Minibinder variants against a plasmid stabilization protein

The target is a plasmid stabilization protein from Pseudomonadota.

Target sequence: MSAVHWTDEALACLEELHAHIGSVDPAAAARMIERLLARTRQLPDHPLSGRTVPDYRRADLRELLERPYRIIYRVSPGQIEIITIKHYRQRLPHQPEALARSTDAN

Starting binder sequence: SKIFRNLQEIKKIRQDLAKNIRKLERDIREGASERAIERTQDKVDDIEAELIAARGDLLESAEAYVEGLVDLNDDQ

A model of the two together, with the target as the first chain:
């Protein structure tokens, strides 16, 4: 069983989804957040259950799909890091190190 | 649930922050007194501290939920 950590970027994605969907339909926002969170519950017991992210050639970068979102996470020994949540239409950065840098380092 | 309450709280804090940042920008543009600008800047700083704390609460709740320590349907 692996410990789970959420990056600041992943939390910001939840906040943004909640705010944007909820401005029109608060119940739909709650349901979407619930679906995303429920999707991640398999990870502590099954850290490799997500497929590798096809945009990168990295076995440690994986995703769970919860239409229309991709939950992108990294696996390391005993640890799972939920990095970001992206809509299917969003482009991923060329370098995977930029996945979690939207609010930090700069 | 606790996560949903955390998210709702953060939404309100972010709205309040945006409002006060706009006020700060307007006060500077319109030549408000140094004291008035300082009061609005202090308010913005206070709201930013509230946001940091609320995000810490969300992080704790999200990590506990994924690890199966809490339920989304907690009616607190």
């Amino acid at each position: 069983m692996s410990a789970v950590h959420w990056t600041d970027e992943a939390l910001a994605c939840l906040e943004e989804l909640h705010a944007h969907i909820g401005s029109v339909d608060p119940a739909a926002a709650a349901r979407m957040i619930e679906r995303l969170l429920a999707r991640t519950r398999q990870l502590p017991d099954h850290p490799l259950s997500g497929r590798t992210v096809p945009d990168y050639r990295r076995a440690d970068l994986r995703e769970l799909l919860e239409r229309p979102y991709r939950i992108i996470y990294r696996v390391s020994p005993g640890q799972i890091e939920i990095i970001t949540i992206k809509h299917y239409r969003q482009r991923l950065p060329h370098q995977p190190e930029a996945l979690a840098r939207s609010t930090d380092a700069n | 649930s606790k996560i949903f309450r955390n998210l709702q709280e953060i939404k309100k804090i972010r709205q309040d922050l945006a409002k006060n940042i706009r006020k700060l920008e307007r006060d500077i543009r319109e030549g408000a007194s140094e004291r008035a600008i300082e009061r609005t800047q202090d308010k913005v700083d206070d709201i930013e501290a509230e946001l940091i704390a609320a995000r810490g609460d969300l992080l704790e709740s999200a990590e506990a939920y994924v690890e199966g320590l809490v339920d989304l349907n907690d009616d607190q």

All structures and effects on binding described here are computed predictions, not measurements.

1. Arg14Pro changes a residue in the binder's first helix that forms a salt bridge with target Glu15. The variant ranks far lower than the starting design, which serves as the reference until a variant outranks it. No reliable binding pose is predicted. Proline removes the positive charge and probably also distorts the helix.

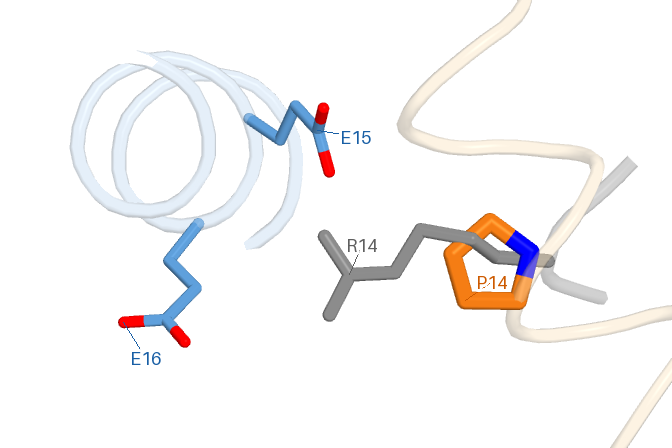
Arg14Pro overlaid on the reference pose near target Glu15 and Glu16, with the old side chain in gray, the new one in orange and target residues in blue. Throughout, dashed lines are the polar contacts of just the one model drawn; only those that persist from model to model count as bonds in the text.

2. Arg55Tyr alters the binder's second helix, where the arginine lies against target Glu15 and pairs with its charge. This variant ranks lower than the reference, and its placement on the target is uncertain. Tyrosine offers bulk but cannot form the salt bridge, which is the likely cost.

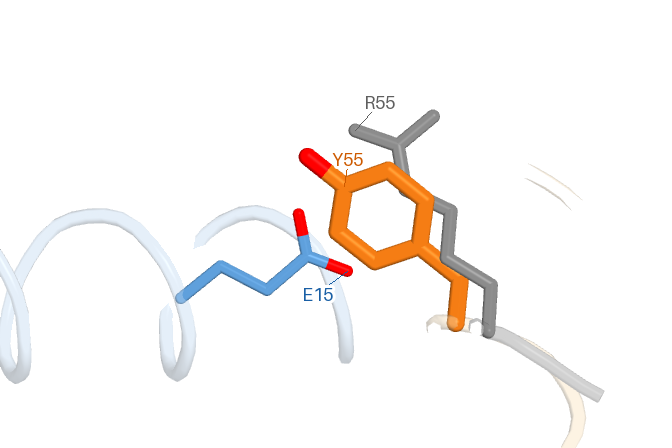
Arg55Tyr overlaid on the reference pose, with target Glu15.

3. Asp71Glu lengthens an acidic residue in a binder loop that only grazes target Arg41. The ranking is about the same, and the mutation is not kept. Glu71 reaches Arg41 to form a salt bridge, but a charge pair on a loop may be too mobile or solvated to add much.

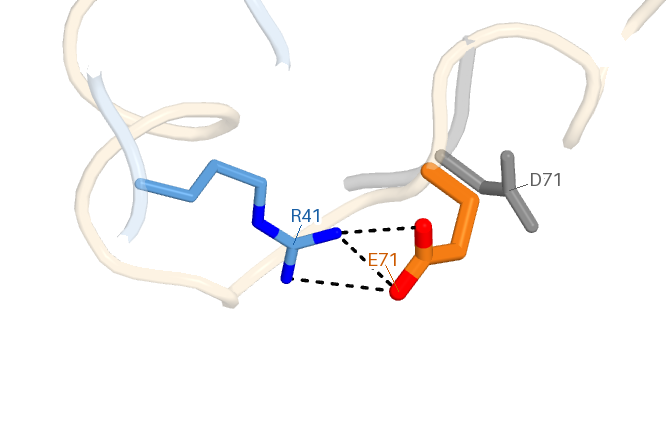
Asp71Glu beside target Arg41.

4. Phe4Arg replaces a ring on the binder's first helix that rests on target Ala30, Ile33 and Glu34. It ranks lower, with no dependable pose. Although arginine could in principle pair with Glu34, this largely nonpolar patch seems better suited to an aromatic ring.

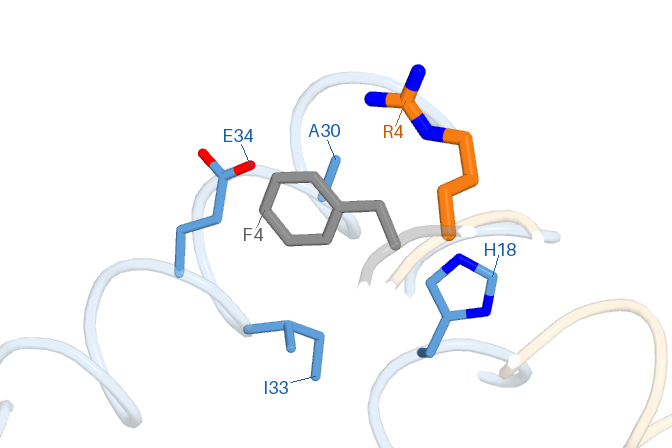
Phe4Arg with target His18, Ala30, Ile33 and Glu34.

5. Arg55Ala cuts back to a methyl group the binder side chain that packs and pairs with target Glu15. The result ranks lower than the reference. The complex cannot be modelled with confidence. Since both a small and a large neutral residue fall short, the position probably needs arginine's charge and reach.

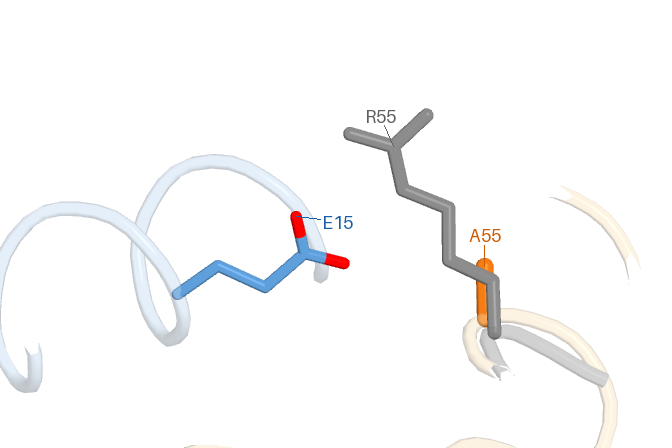
Arg55Ala overlaid on the reference pose, with target Glu15.

6. Arg14Glu reverses the charge of the first-helix binder residue that bridges to target Glu15. The variant ranks far lower and has no convincing pose. Glutamate is comfortable in a helix, so the likely cause is electrostatic: attraction to Glu15 turns into repulsion.

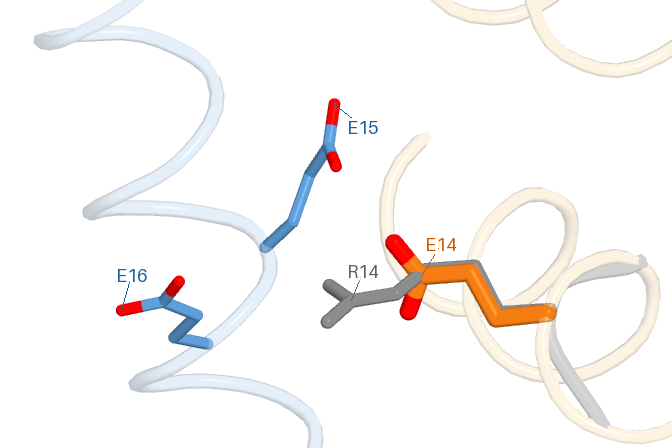
Arg14Glu overlaid on the reference pose, with target Glu15 and Glu16.

7. Leu72Val shortens a binder loop residue that leans on target Glu34. The rank is essentially unchanged, so leucine stays. Val72 still meets Glu34 and also touches target Leu37, suggesting that either aliphatic side chain can serve here.

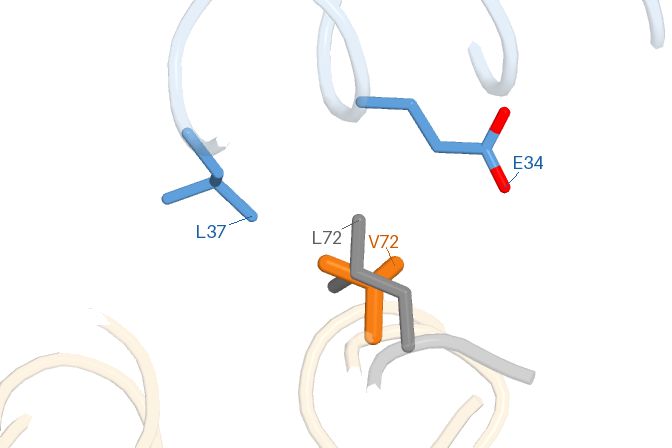
Leu72Val with target Glu34 and Leu37.

8. Glu63Gln swaps an acid for an amide in the binder's second helix. The glutamate packs against target His5 and hydrogen-bonds to it and to the backbone of target Trp6. This variant ranks far higher and becomes the reference. Gln63 hydrogen-bonds to the backbone of target Val4 and Trp6. An amide both donates and accepts hydrogen bonds, which probably suits this strand better than a carboxylate that only accepts. Elsewhere, binder Arg55 gains a hydrogen bond to the backbone of target Asp8, binder Val66 loses contact with target Trp6 and Pro44, and binder Glu67 loses its hydrogen bond to the Val4 backbone.

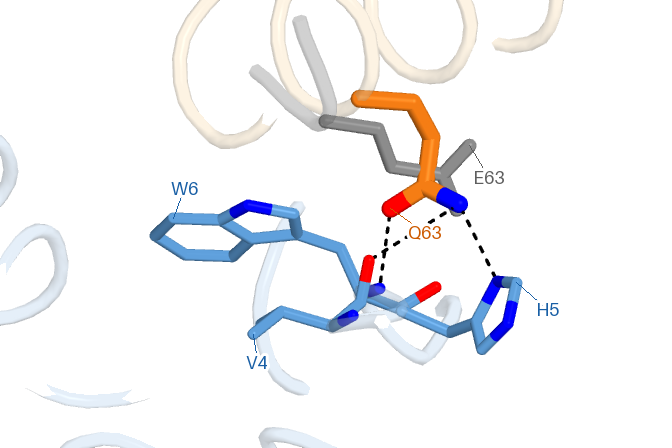
Glu63Gln with target Val4, His5 and Trp6.

9. Ile21Lys puts a charge at a site in the binder's first helix that has no lasting contact with the target. It ranks higher and is carried forward with Gln63 as the new reference. Lys21 makes no lasting contact either, so the interface does not explain the gain. An effect on the binder's own surface or fold is possible.

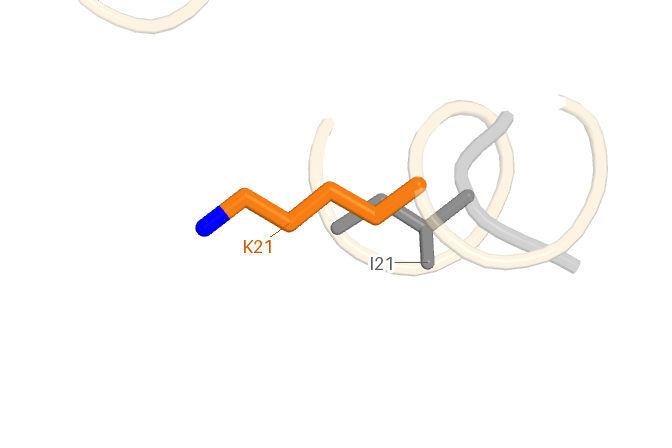
Ile21Lys, with no target residue close enough to be drawn.

10. Gln63Glu restores the acid where the binder's glutamine touches target His5 and hydrogen-bonds to the backbone of Val4 and Trp6. The variant ranks far lower than the reference. Glu63 retains only the packing against His5. Binder Val66 regains target Trp6 and binder Glu67 its bond to the Val4 backbone, while binder Arg55 loses its bond to target Asp8 and binder Leu58 leaves target Glu15. The reversal supports the inference that this strand prefers an amide.

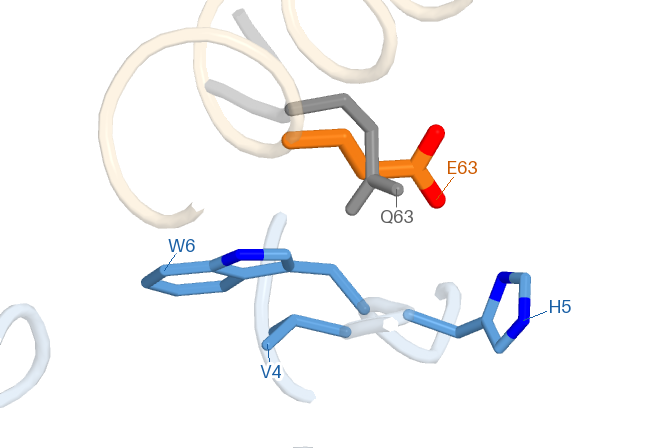
Gln63Glu with target Val4, His5 and Trp6.

11. Leu58Arg introduces a charge in the binder's second helix, where leucine sits against target Leu11 and Glu15. It ranks far lower, and no trustworthy pose emerges. Despite the nearby acid, a long, charged side chain probably fits poorly against nonpolar Leu11.

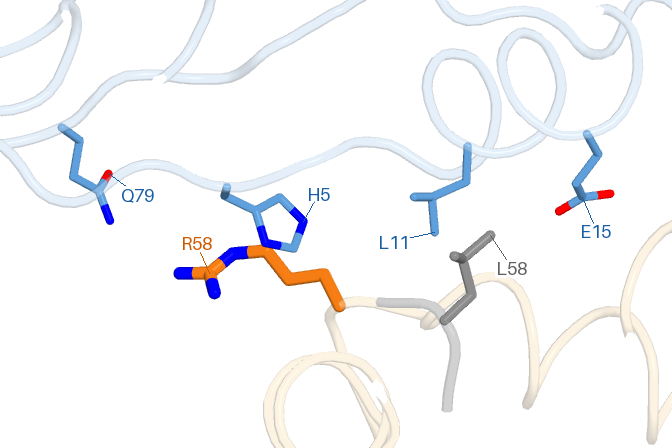
Leu58Arg overlaid on the reference pose, with target His5, Leu11, Glu15 and Gln79.

12. Arg55Phe replaces the binder arginine that now hydrogen-bonds to the backbone of target Asp8 as well as packing and pairing with Glu15. The variant ranks far lower, with its binding mode unresolved. Phenylalanine can make neither polar interaction, and as with tyrosine and alanine, the missing charge is a likely cause.

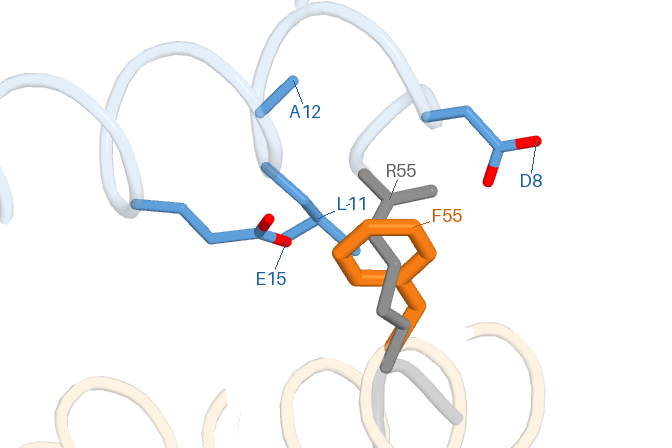
Arg55Phe overlaid on the reference pose, with target Asp8, Leu11, Ala12 and Glu15.

13. Leu7Val shortens a residue of the binder's first helix that nestles among target Leu14, Glu15, His18 and Ile33. This mutation ranks far lower and leaves the pose in doubt. Valine probably cannot reach far enough to fill the site, and its branching next to the backbone is less favorable in a helix.

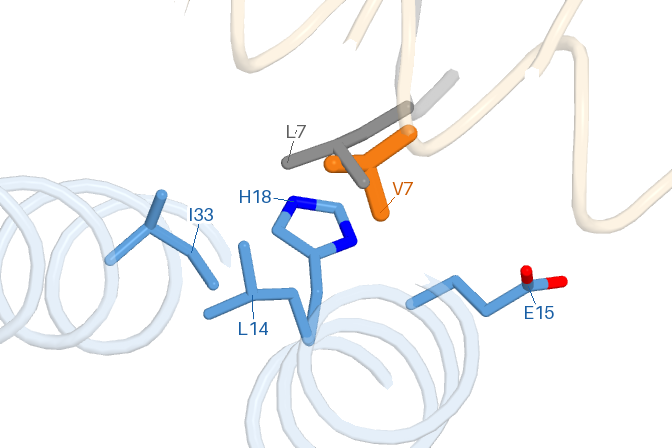
Leu7Val with target Leu14, Glu15, His18 and Ile33.

14. Glu67Met changes a residue in the binder's second helix that has no stable target contact in the reference. The variant ranks higher and becomes the reference, keeping Lys21 and Gln63. Met67 packs against target Met1, Ala3, Val4 and Pro44, and binder Asp71 gains a salt bridge with target Arg41. A flexible, nonpolar side chain probably covers this hydrophobic patch better than an acid can.

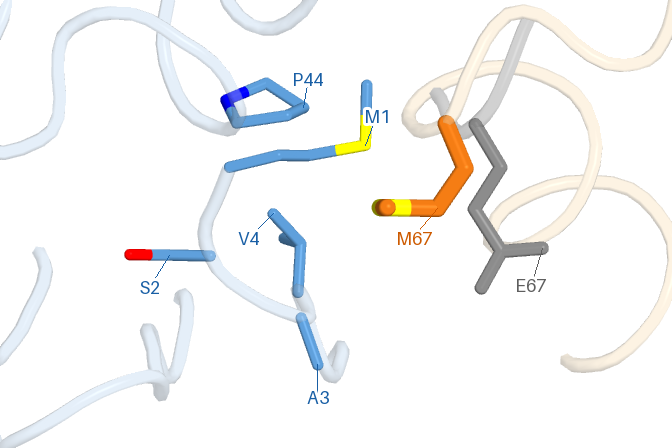
Glu67Met with target Met1, Ser2, Ala3, Val4 and Pro44.

15. Ile10Met places an unbranched side chain in the binder's first helix, where isoleucine contacts target Glu15. It ranks far lower than the reference. Met10 still touches Glu15, but binder Leu7, Gln8 and Lys11 lose their contacts with target Leu14, His18 and Ala19, respectively. The change of shape seems to disturb how the helix seats on the target.

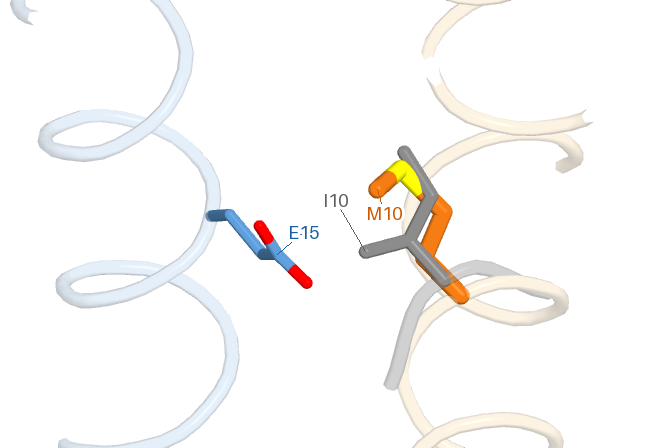
Ile10Met beside target Glu15.

16. Val66Trp enlarges a residue of the binder's second helix that fits against target Val4 and Thr40. The variant ranks far lower and cannot be placed reliably. The indole ring is probably too large for the space and holds the surfaces apart.

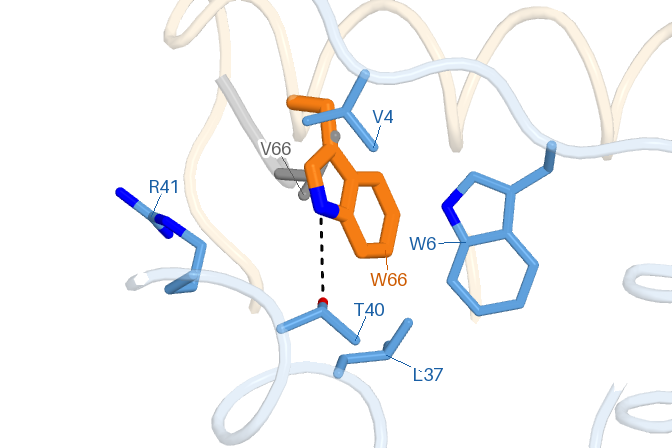
Val66Trp with target Val4, Trp6, Leu37, Thr40 and Arg41.

17. Ala62Val adds bulk in the binder's second helix, where alanine touches target Trp6 and hydrogen-bonds to it through its own backbone. The variant ranks about level with the reference and is not kept. Val62 contacts target Trp6 and Leu37 but lacks the hydrogen bond. Binder Arg55 gains a salt bridge with target Asp8, and binder Val66 touches Trp6 again. The gains and the loss may roughly cancel.

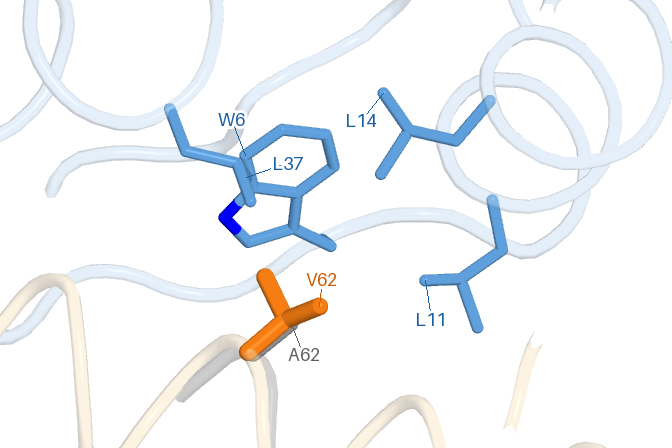
Ala62Val with target Trp6, Leu11, Leu14 and Leu37.

The best design overall is variant 14, which carries Ile21Lys, Glu63Gln and Glu67Met. It ranks far higher than the starting design, and its interface is predicted with confidence.

Final binder sequence: SKIFRNLQEIKKIRQDLAKNKRKLERDIREGASERAIERTQDKVDDIEAELIAARGDLLESAQAYVMGLVDLNDDQ

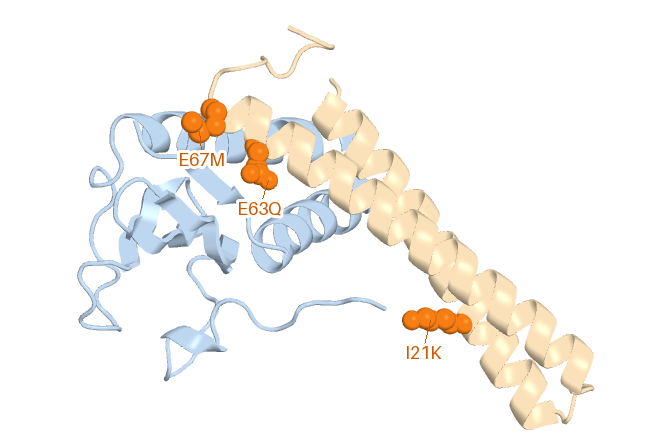
The final complex, with the target in pale blue, the binder in pale orange and the side chains that differ from the start as orange spheres.

The predictions favor a binder that combines positive charge around target Glu15 with closely fitted nonpolar packing. Binder positions 14 and 55 both do best with arginine. Phe4 suits the patch around target Ala30 and Ile33, Leu7 reaches target Leu14 and His18, Ile10 appears to keep the first helix seated, and Leu58 covers target Leu11. Binder Ile3, Leu59 and Tyr65 also pack in the modelled interface, but no variant tests them.

Along the target strand from Ala3 to Trp6, the predictions favor a neutral amide at binder position 63, a compact side chain at 66 and a flexible hydrophobic one at 67. Gln63 only packs against target His5 in the final model, so the preference for glutamine is firmer than its explanation by backbone hydrogen bonds. Away from the interface, lysine is preferred to isoleucine at 21, while conservative mutations at 62, 71 and 72 make little difference.

For predicted binding, the changes to avoid in the binder are proline or an acid at 14, loss of arginine at 55, arginine at the nonpolar positions 4 and 58, and mismatched shapes such as valine at 7, methionine at 10 or tryptophan at 66.